# Fitting a minibinder to a response regulator receiver protein

The surface this binder covers belongs to a response regulator receiver protein from Burkholderiaceae. It combines a largely nonpolar helical face with neighbouring loops and strand ends rich in aspartate. The binder, 94 residues long, lays its first and second helices across both.

Target sequence: MTADQSGMPLKCTIWTKRKRVGPCVPRILVVDDYADTADAISMVLALDGFDAQVAYRGNAAVDAVARWQPQVVLLDICMPDMSGLEVAVRLREIESTSETVLIAHSALATEADLARAKGSGFDAFCAKPTDAMKLGPLLRHFTVLVEP

Starting binder: SPIDNKEVVKDLKVIVKQARAKLKEYKANPPSKAVRKAMKKYIEELKKVIVQVYLIAEEENAGGDASELYVKLIALFKELLQAFLDLMEAERND

In silico complex, binder last:
Amino acid sequence: MTADQSGMPLKCTIWTKRKRVGPCVPRILVVDDYADTADAISMVLALDGFDAQVAYRGNAAVDAVARWQPQVVLLDICMPDMSGLEVAVRLREIESTSETVLIAHSALATEADLARAKGSGFDAFCAKPTDAMKLGPLLRHFTVLVEP
Amino acid sequence: SPIDNKEVVKDLKVIVKQARAKLKEYKANPPSKAVRKAMKKYIEELKKVIVQVYLIAEEENAGGDASELYVKLIALFKELLQAFLDLMEAERND
């Protein structure tokens, strides 16, 4: 981890113009094998008016996306068993989940790390530690309300 | 130890549930401007505490020393308590 990637500010790169049309309360899945991290982020998002759920493993994340159909997944890359890169590839291969917005969330943010995440089908990359208070605008960038 | 981040996360889940219930109540029966302002401040302080808990979790996951982050957490809890008391006073005067 480089010192410039371990700071407090939200460091995000957006790669795609993908938008998800969704309900007034967008569904956000937070995926991280460290439960304290996933739970804390999900709590801030809940207070910001999102419907936030968590998954703590890659297989559980793939299952959750398929069943719950979140508009956006904030997805830790460095997980045991199934990495976030593998989760992203699997979601892009499944027709019902292939258009889900995927935001990579990683402590490792070299140019090589970003290239791998982009190549796996992520729409954006946020370096850890992430200021969860700044995630709302990023998530709203990717979500569009459907008029009645 | 006197402060355990996992125990703090557990307590915060309860506090967040209560805060969301209060926000729903306010939407249905809007309170005064003073109460809404106090609630906005309370929610902001609550989010600061939650973010600090996240920072501690990330530091400990990386194997680092979270001692200074715990000191900051205590300071943020004091601010949260004050914001809660201000909210209670605003509701009492409403």
């Amino acid at each position: 981890m480089t010192a410039d990637q371990s700071g407090m500010p939200l460091k995000c790169t957006i790669w795609t113009k993908r938008k998800r049309v969704g309900p007034c309360v967008p569904r956000i899945l937070v995926v991280d094998d460290y439960a304290d991290t996933a739970d804390a982020i999900s709590m801030v998002l809940a207070l910001d008016g999102f419907d936030a759920q968590v998954a703590y493993r890659g297989n559980a994340a793939v299952d959750a996306v398929a069943r719950w159909q979140p508009q956006v997944v904030l997805l830790d890359i460095c997980m045991p068993d199934m990495s976030g890169l593998e989760v992203a590839v699997r979601l892009r291969e499944i027709e019902s989940t292939s258009e889900t917005v995927l935001i990579a969330h990683s402590a490792l943010a070299t140019e090589a790390d970003l290239a791998r995440a982009k190549g796996s089908g992520f729409d954006a990359f946020c370096a850890k530690p992430t200021d969860a208070m700044k995630l709302g605008p990023l998530l709203r960038h990717f979500t569009v309300l459907v008029e009645p | 130890s006197p402060i355990d981040n996992k125990e703090v996360v557990k307590d915060l889940k309860v506090i967040v549930k209560q805060a969301r219930a209060k926000l729903k109540e306010y939407k249905a029966n809007p309170p005064s401007k003073a109460v809404r302002k106090a609630m906005k401040k309370y929610i902001e302080e609550l989010k600061k505490v939650i973010v600090q808990v996240y920072l501690i979790a990330e530091e400990e996951n990386a194997g680092g020393d979270a001692s200074e982050l715990y000191v900051k957490l205590i300071a943020l809890f004091k601010e949260l308590l004050q914001a809660f008391l201000d909210l209670m006073e605003a509701e009492r005067n409403d």

Everything said here about structures and binding comes from computation, not from measurement. Each mutant is compared with the parent sequence, meaning the best design up to that point. Edits are always made in the binder.

## Helix 2 and the charged contacts

Mutant 1. Binder E44, in helix 2, has no steady contact with the target. What does E44L do?

Result: The mutant scores far above the starting design and becomes the parent sequence. L44 only grazes target M133, while binder Y54 now packs against target H105. These small changes hardly explain the gain, though shedding a negative charge near an acidic target may help.

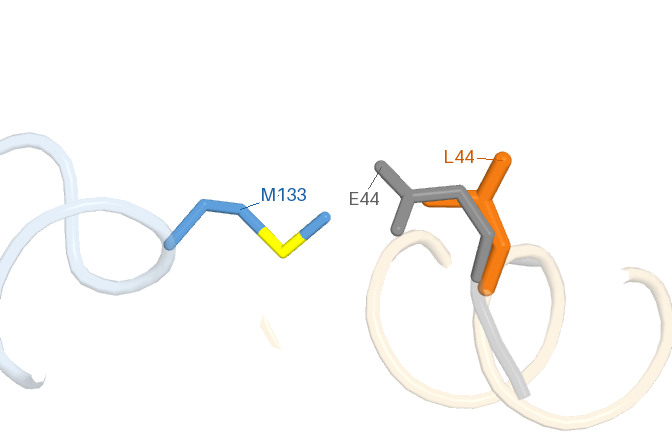
E44L beside target M133, with the old side chain gray, the new one orange and target residues blue. The close-ups each come from a single predicted structure, whose polar contacts are dashed; the description keeps to bonds found in a majority of the models.

Mutant 2. Binder E58, in helix 2, packs and forms a salt bridge with target K128, hydrogen-bonds to target T37, and lies near the like charge of target D32. How does E58Q fare?

Result: It ranks much lower. Q58 keeps the bond to T37 but loses K128, and the salt bridge from binder K6 to target D36 also goes. Pairing with the lysine probably outweighs any repulsion from D32.

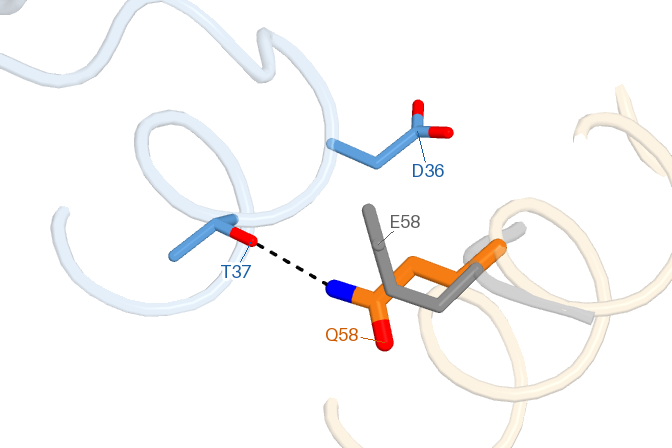
E58Q with target D36 and T37, the parent laid onto the mutant's pose.

Mutant 3. Binder K6, in helix 1, forms a salt bridge with target D36. What follows from K6E?

Result: The predicted effect is strongly negative. E6 finds no lasting partner, and binder V9 also loses its packing on D36. The likely cause is that an attraction has become a repulsion.

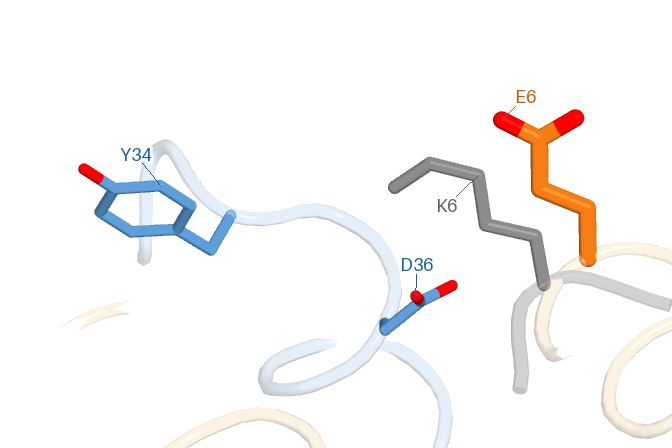
K6E with target Y34 and D36.

Mutant 4. In helix 2, binder L44 grazes target M133 and binder N61 packs on target Y34. What does L44M+N61R bring?

Result: This mutant is superior by the score, and both edits pass into the parent sequence. M44 still just brushes M133. R61 keeps Y34 and forms salt bridges with target D32, D33 and D76, despite the nearby positive charge of target K128. A long cationic side chain suits such an acidic cluster, so arginine is the plausible contributor, but the edits are not tested separately.

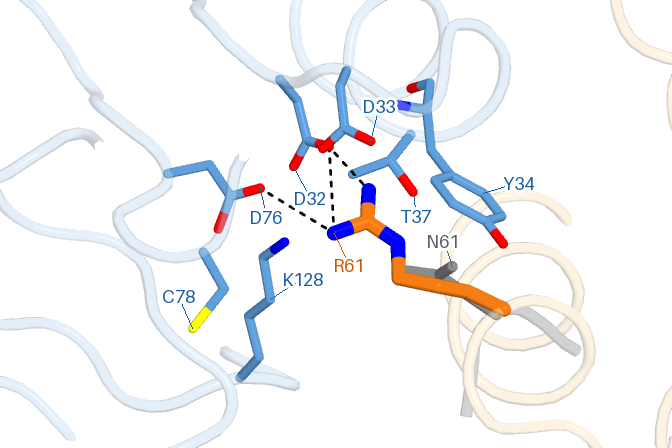
N61R with target D32, D33, Y34, D76 and K128.

Mutant 5. Binder R20, in helix 1, packs on target A46 and hydrogen-bonds to its backbone, while binder E58 holds target T37 and K128. What is the effect of R20K+E58L?

Result: The modelled interaction gets much weaker. K20 keeps the packing without the hydrogen bond, and L58 trades its polar contacts for packing on target P129. The loss agrees with E58Q in suggesting a need for an acid here, although R20K may contribute.

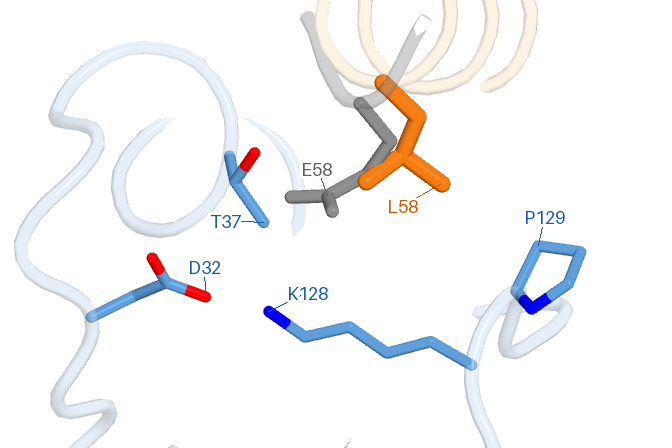
E58L with target D32, T37, K128 and P129.

Mutant 6. Binder I50, in the middle of helix 2, packs on target A40, M43 and V44, and binder R61 pairs with the aspartate cluster. Where does I50V+R61T rank?

Result: It ranks far lower than the parent sequence. V50 keeps the same partners, but T61 has no steady contact, and binder Y54 lets go of target H105. Threonine, short and neutral, is the likelier cause, though this pair alone cannot settle it.

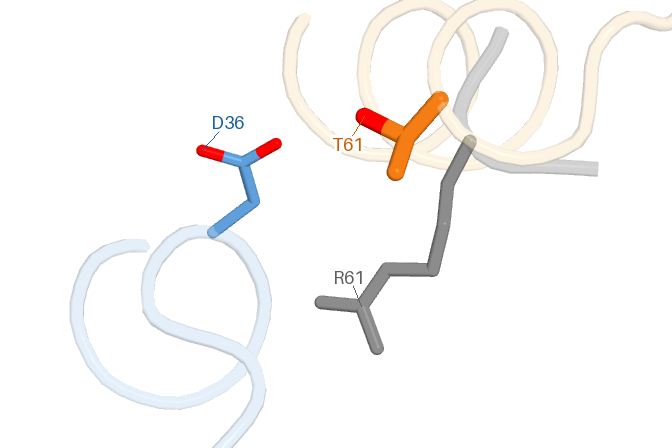
R61T with target D36, the parent laid onto the mutant's pose.

Mutant 7. Binder K6 pairs with target D36, and binder R61 with target D32, D33 and D76. What happens with K6M+R61D?

Result: The mutant is greatly inferior by the score. No reliable binding arrangement is predicted, so its contacts cannot be read. Removing one positive charge and reversing another presumably leaves the binder poorly matched to this acidic region.

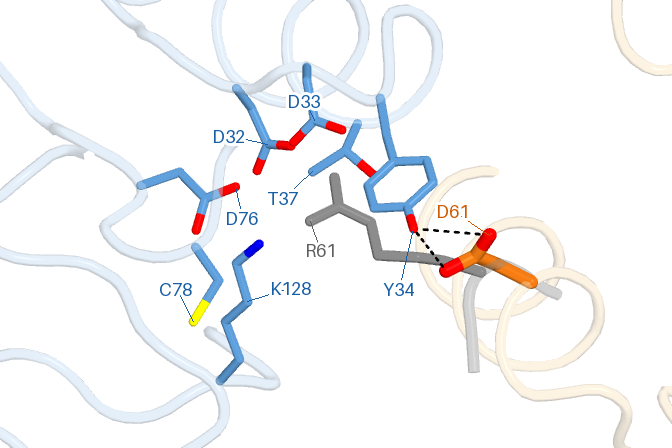
R61D with target D32, D33, Y34, D76 and K128.

## The centre of the interface

Mutant 8. In helix 2, binder K47 packs on target L47 and M133 and forms a salt bridge with target D48. Binder V51 also rests on M133. How does K47L+V51I compare?

Result: It scores far below the parent sequence, and the binder docks differently. The new leucine lies against target T37, A40 and I41, and I51 against target K128 and P129. The lysine's salt bridge may help set the binder's position, or isoleucine may crowd its site; the pair leaves this open.

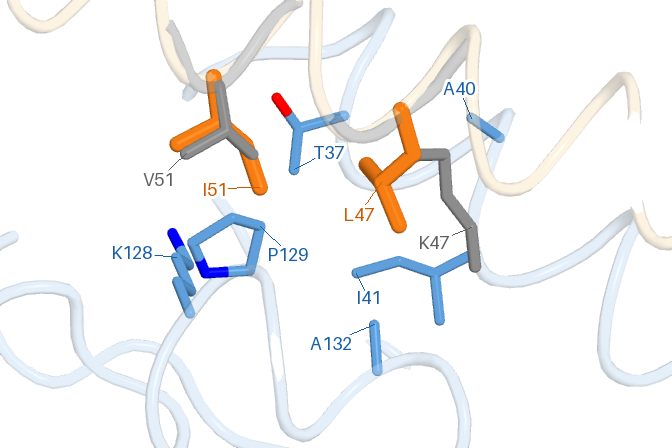
K47L+V51I with target T37, A40, I41, K128 and P129, the parent laid onto the mutant's pose.

Mutant 9. Binder Y54, in helix 2, packs on target T37, I41, H105 and P129, and hydrogen-bonds to H105 and the backbone of target T130. Binder I50 covers target A40, M43 and V44. What does I50T+Y54Q do?

Result: The predicted effect is sharply negative, and the model cannot place the binder with confidence. Both edits put smaller, more polar side chains in the core, which probably costs nonpolar packing.

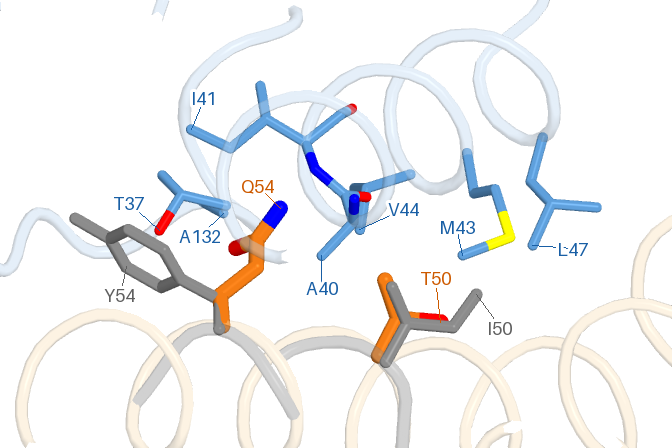
I50T+Y54Q with target T37, A40, I41, M43 and V44, the mutant laid onto the parent's pose.

Mutant 10. Binder Y54 both packs and hydrogen-bonds near target H105 and T130. What happens when Y54H substitutes another polar ring?

Result: The mutant ranks much lower. The binder moves to another pose, in which H54 hydrogen-bonds to target Y34. Histidine is probably too short to fill the site and reach tyrosine's partners.

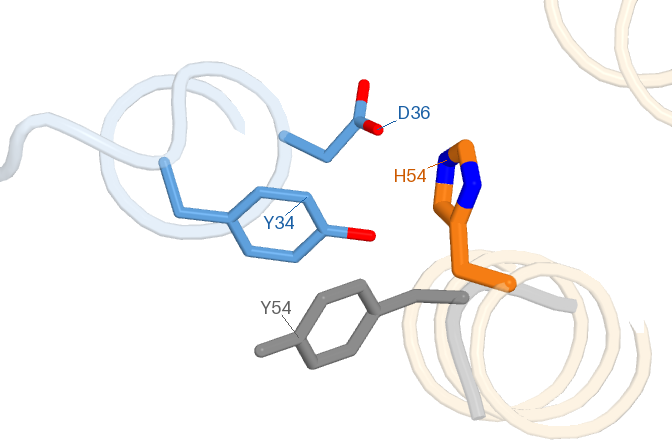
Y54H with target Y34 and D36, the parent laid onto the mutant's pose.

Mutant 11. Binder I50 rests on target A40, M43 and V44. What does I50V do alone?

Result: The score is essentially unchanged, and the parent sequence keeps I50. Valine touches the same residues, so the missing methyl group seems to matter little. This points to R61T as the main problem in mutant 6.

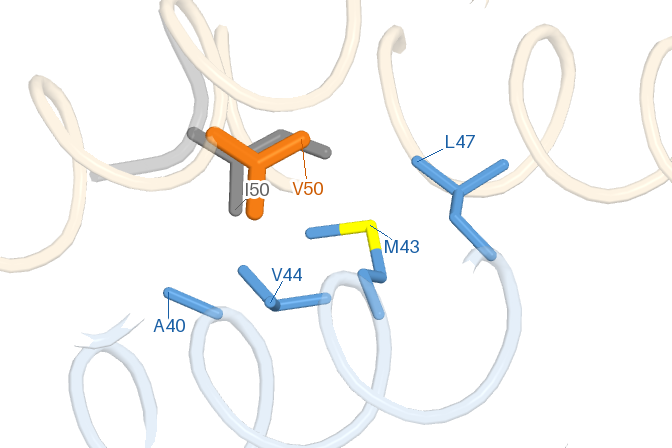
I50V with target A40, M43, V44 and L47.

Mutant 12. The ring of binder Y54 packs on target T37, I41, H105 and P129, and the residue hydrogen-bonds to target H105 and T130. How does Y54F, which removes only the hydroxyl, fare?

Result: The modelled interaction becomes far weaker. F54 packs on target T37 and A40, losing the hydrogen bonds along with the packing on I41, H105 and P129. The hydroxyl appears to hold the ring in its site.

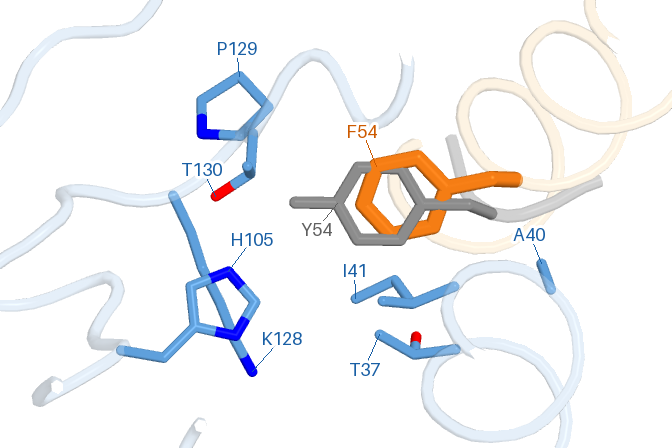
Y54F with target T37, A40, I41, H105, P129 and T130.

## Along helix 2 and its helix 1 neighbours

Mutant 13. Binder V9, in helix 1, packs on target D36 and D39, while binder R61 touches target Y34 and the aspartate cluster. What comes of V9L+R61Q?

Result: By the score, the mutant is far inferior. L9 keeps only D36, Q61 keeps only Y34, and binder Y54 loses target H105. Neutral glutamine cannot form salt bridges, which probably matters, but V9L may share the cost.

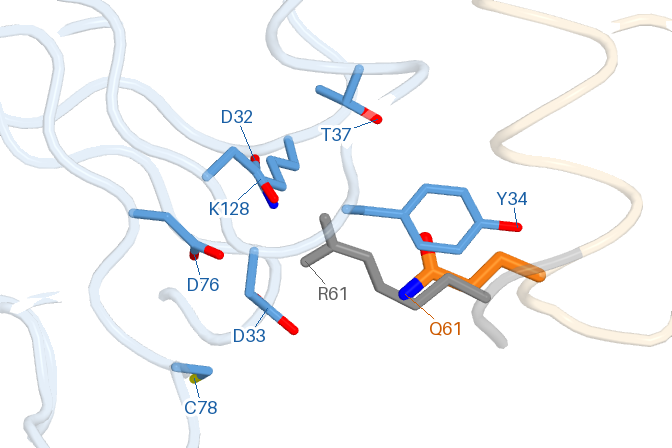
R61Q with target D32, D33, Y34, D76 and K128.

Mutant 14. Binder V51 packs on target M133, a helical turn from binder Y54 and its contacts around target H105. What is the outcome of V51T+Y54D?

Result: It scores far below the parent sequence. The pose changes, and neither new residue holds a steady contact. Aspartate lacks tyrosine's ring and reach and adds negative charge, a likely mismatch; threonine's share is unknown.

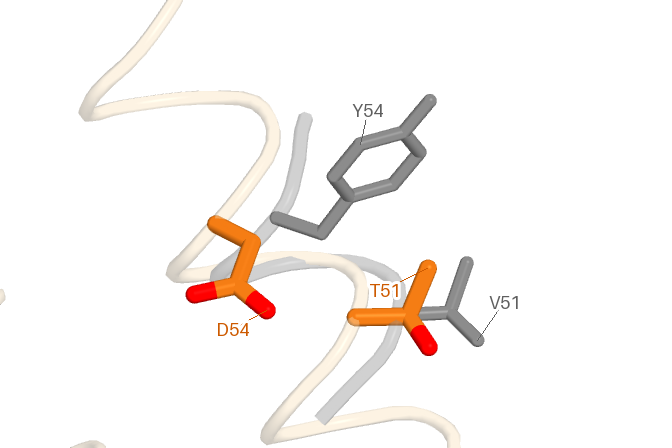
V51T+Y54D, the parent laid onto the mutant's pose, with no target residue near enough to draw.

Mutant 15. Binder A57, in helix 2, packs on target D36. What does A57G change?

Result: The predicted effect is large and negative. G57 makes no stable contact, and binder Y54 loses target I41 and H105. Glycine removes a packing group and tends to loosen helices, which may unsettle the tyrosine a turn away.

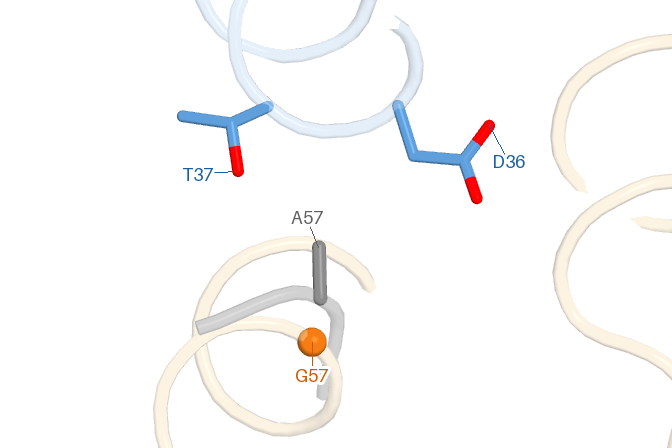
A57G with target D36 and T37.

Mutant 16. Binder K13, in helix 1, packs on target D39 and M43 and forms a salt bridge with D39. Binder A57 sits against target D36. How does K13S+A57S rank?

Result: It ranks about level with the parent sequence and is not kept. S13 only skims M43, while S57 retains D36 and adds hydrogen bonds to the side chain and backbone of target T37. Either both edits are mild, or a gain offsets a loss.

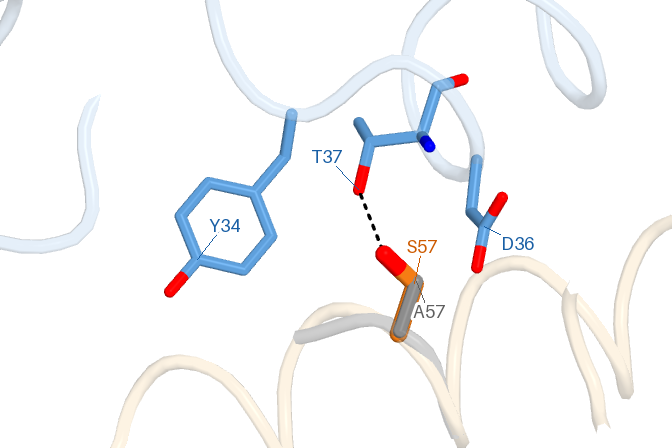
A57S with target Y34, D36 and T37.

Mutant 17. Binder I50 lies on target A40, M43 and V44. What happens with the much larger side chain of I50W?

Result: The modelled interaction stays about as strong, and the edit is not carried forward. W50 keeps A40 and M43 but leaves V44. Binder V53 gains target A40 and binder Y54 gains target A132, while binder V9 and L12 lose some packing. The patch seems to accept nonpolar residues of quite different sizes.

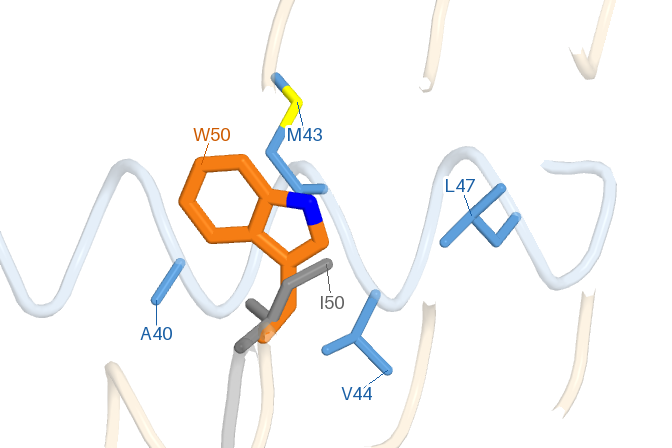
I50W with target A40, M43, V44 and L47.

Mutant 18. Binder R61 packs on target Y34 and pairs with target D32, D33 and D76. What is the effect of R61I alone?

Result: The mutant ranks far lower. I61 retains Y34 but none of the salt bridges, suggesting that packing cannot replace charge. Charge may not be everything, since the earlier design with neutral N61 trailed by a smaller margin.

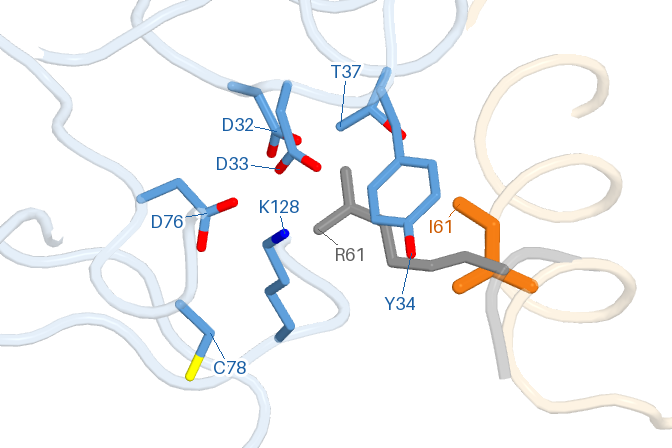
R61I with target D32, D33, Y34, D76 and K128.

## What this target wants from a binder

The best design is mutant 4, which differs from the start by E44M+N61R and scores far above it, with a confidently predicted interface.

Final binder: SPIDNKEVVKDLKVIVKQARAKLKEYKANPPSKAVRKAMKKYIMELKKVIVQVYLIAEEERAGGDASELYVKLIALFKELLQAFLDLMEAERND

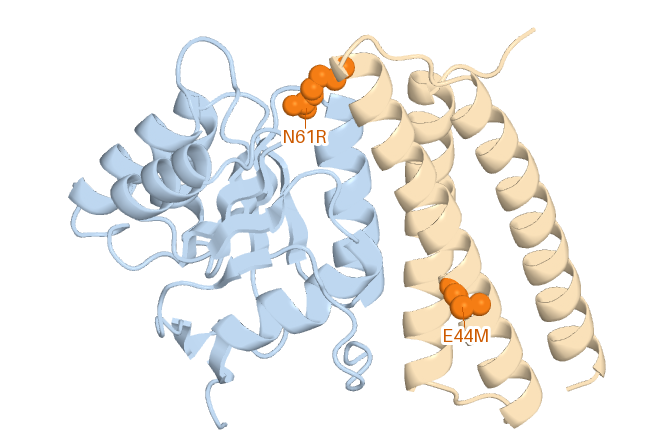
The final complex, with the target pale blue, the binder pale orange and the side chains that differ from the start as orange spheres.

The predictions favor an interface centred on helix 2. Binder position 54 calls for tyrosine, with its ring on target T37, I41 and P129 and hydrogen bonds to target H105 and T130; even phenylalanine falls far short. Around it, they favor complementary charges in the binder: arginine at 61 for target D32, D33 and D76, glutamate at 58 for target K128, and lysine at 6 for target D36.

Binder position 44 does better with leucine or methionine than with glutamate, despite little direct contact. Position 50 accepts valine, isoleucine or tryptophan against target A40 and M43. Position 57 suits a small side chain, alanine or possibly serine. Binder K47 and V51, beside target M133, are best kept, though they are tested only in combinations.

The predictions argue against acids at binder positions 6 and 61, neutral replacements for E58 or R61, glycine at 57, and any of the tested substitutes for Y54.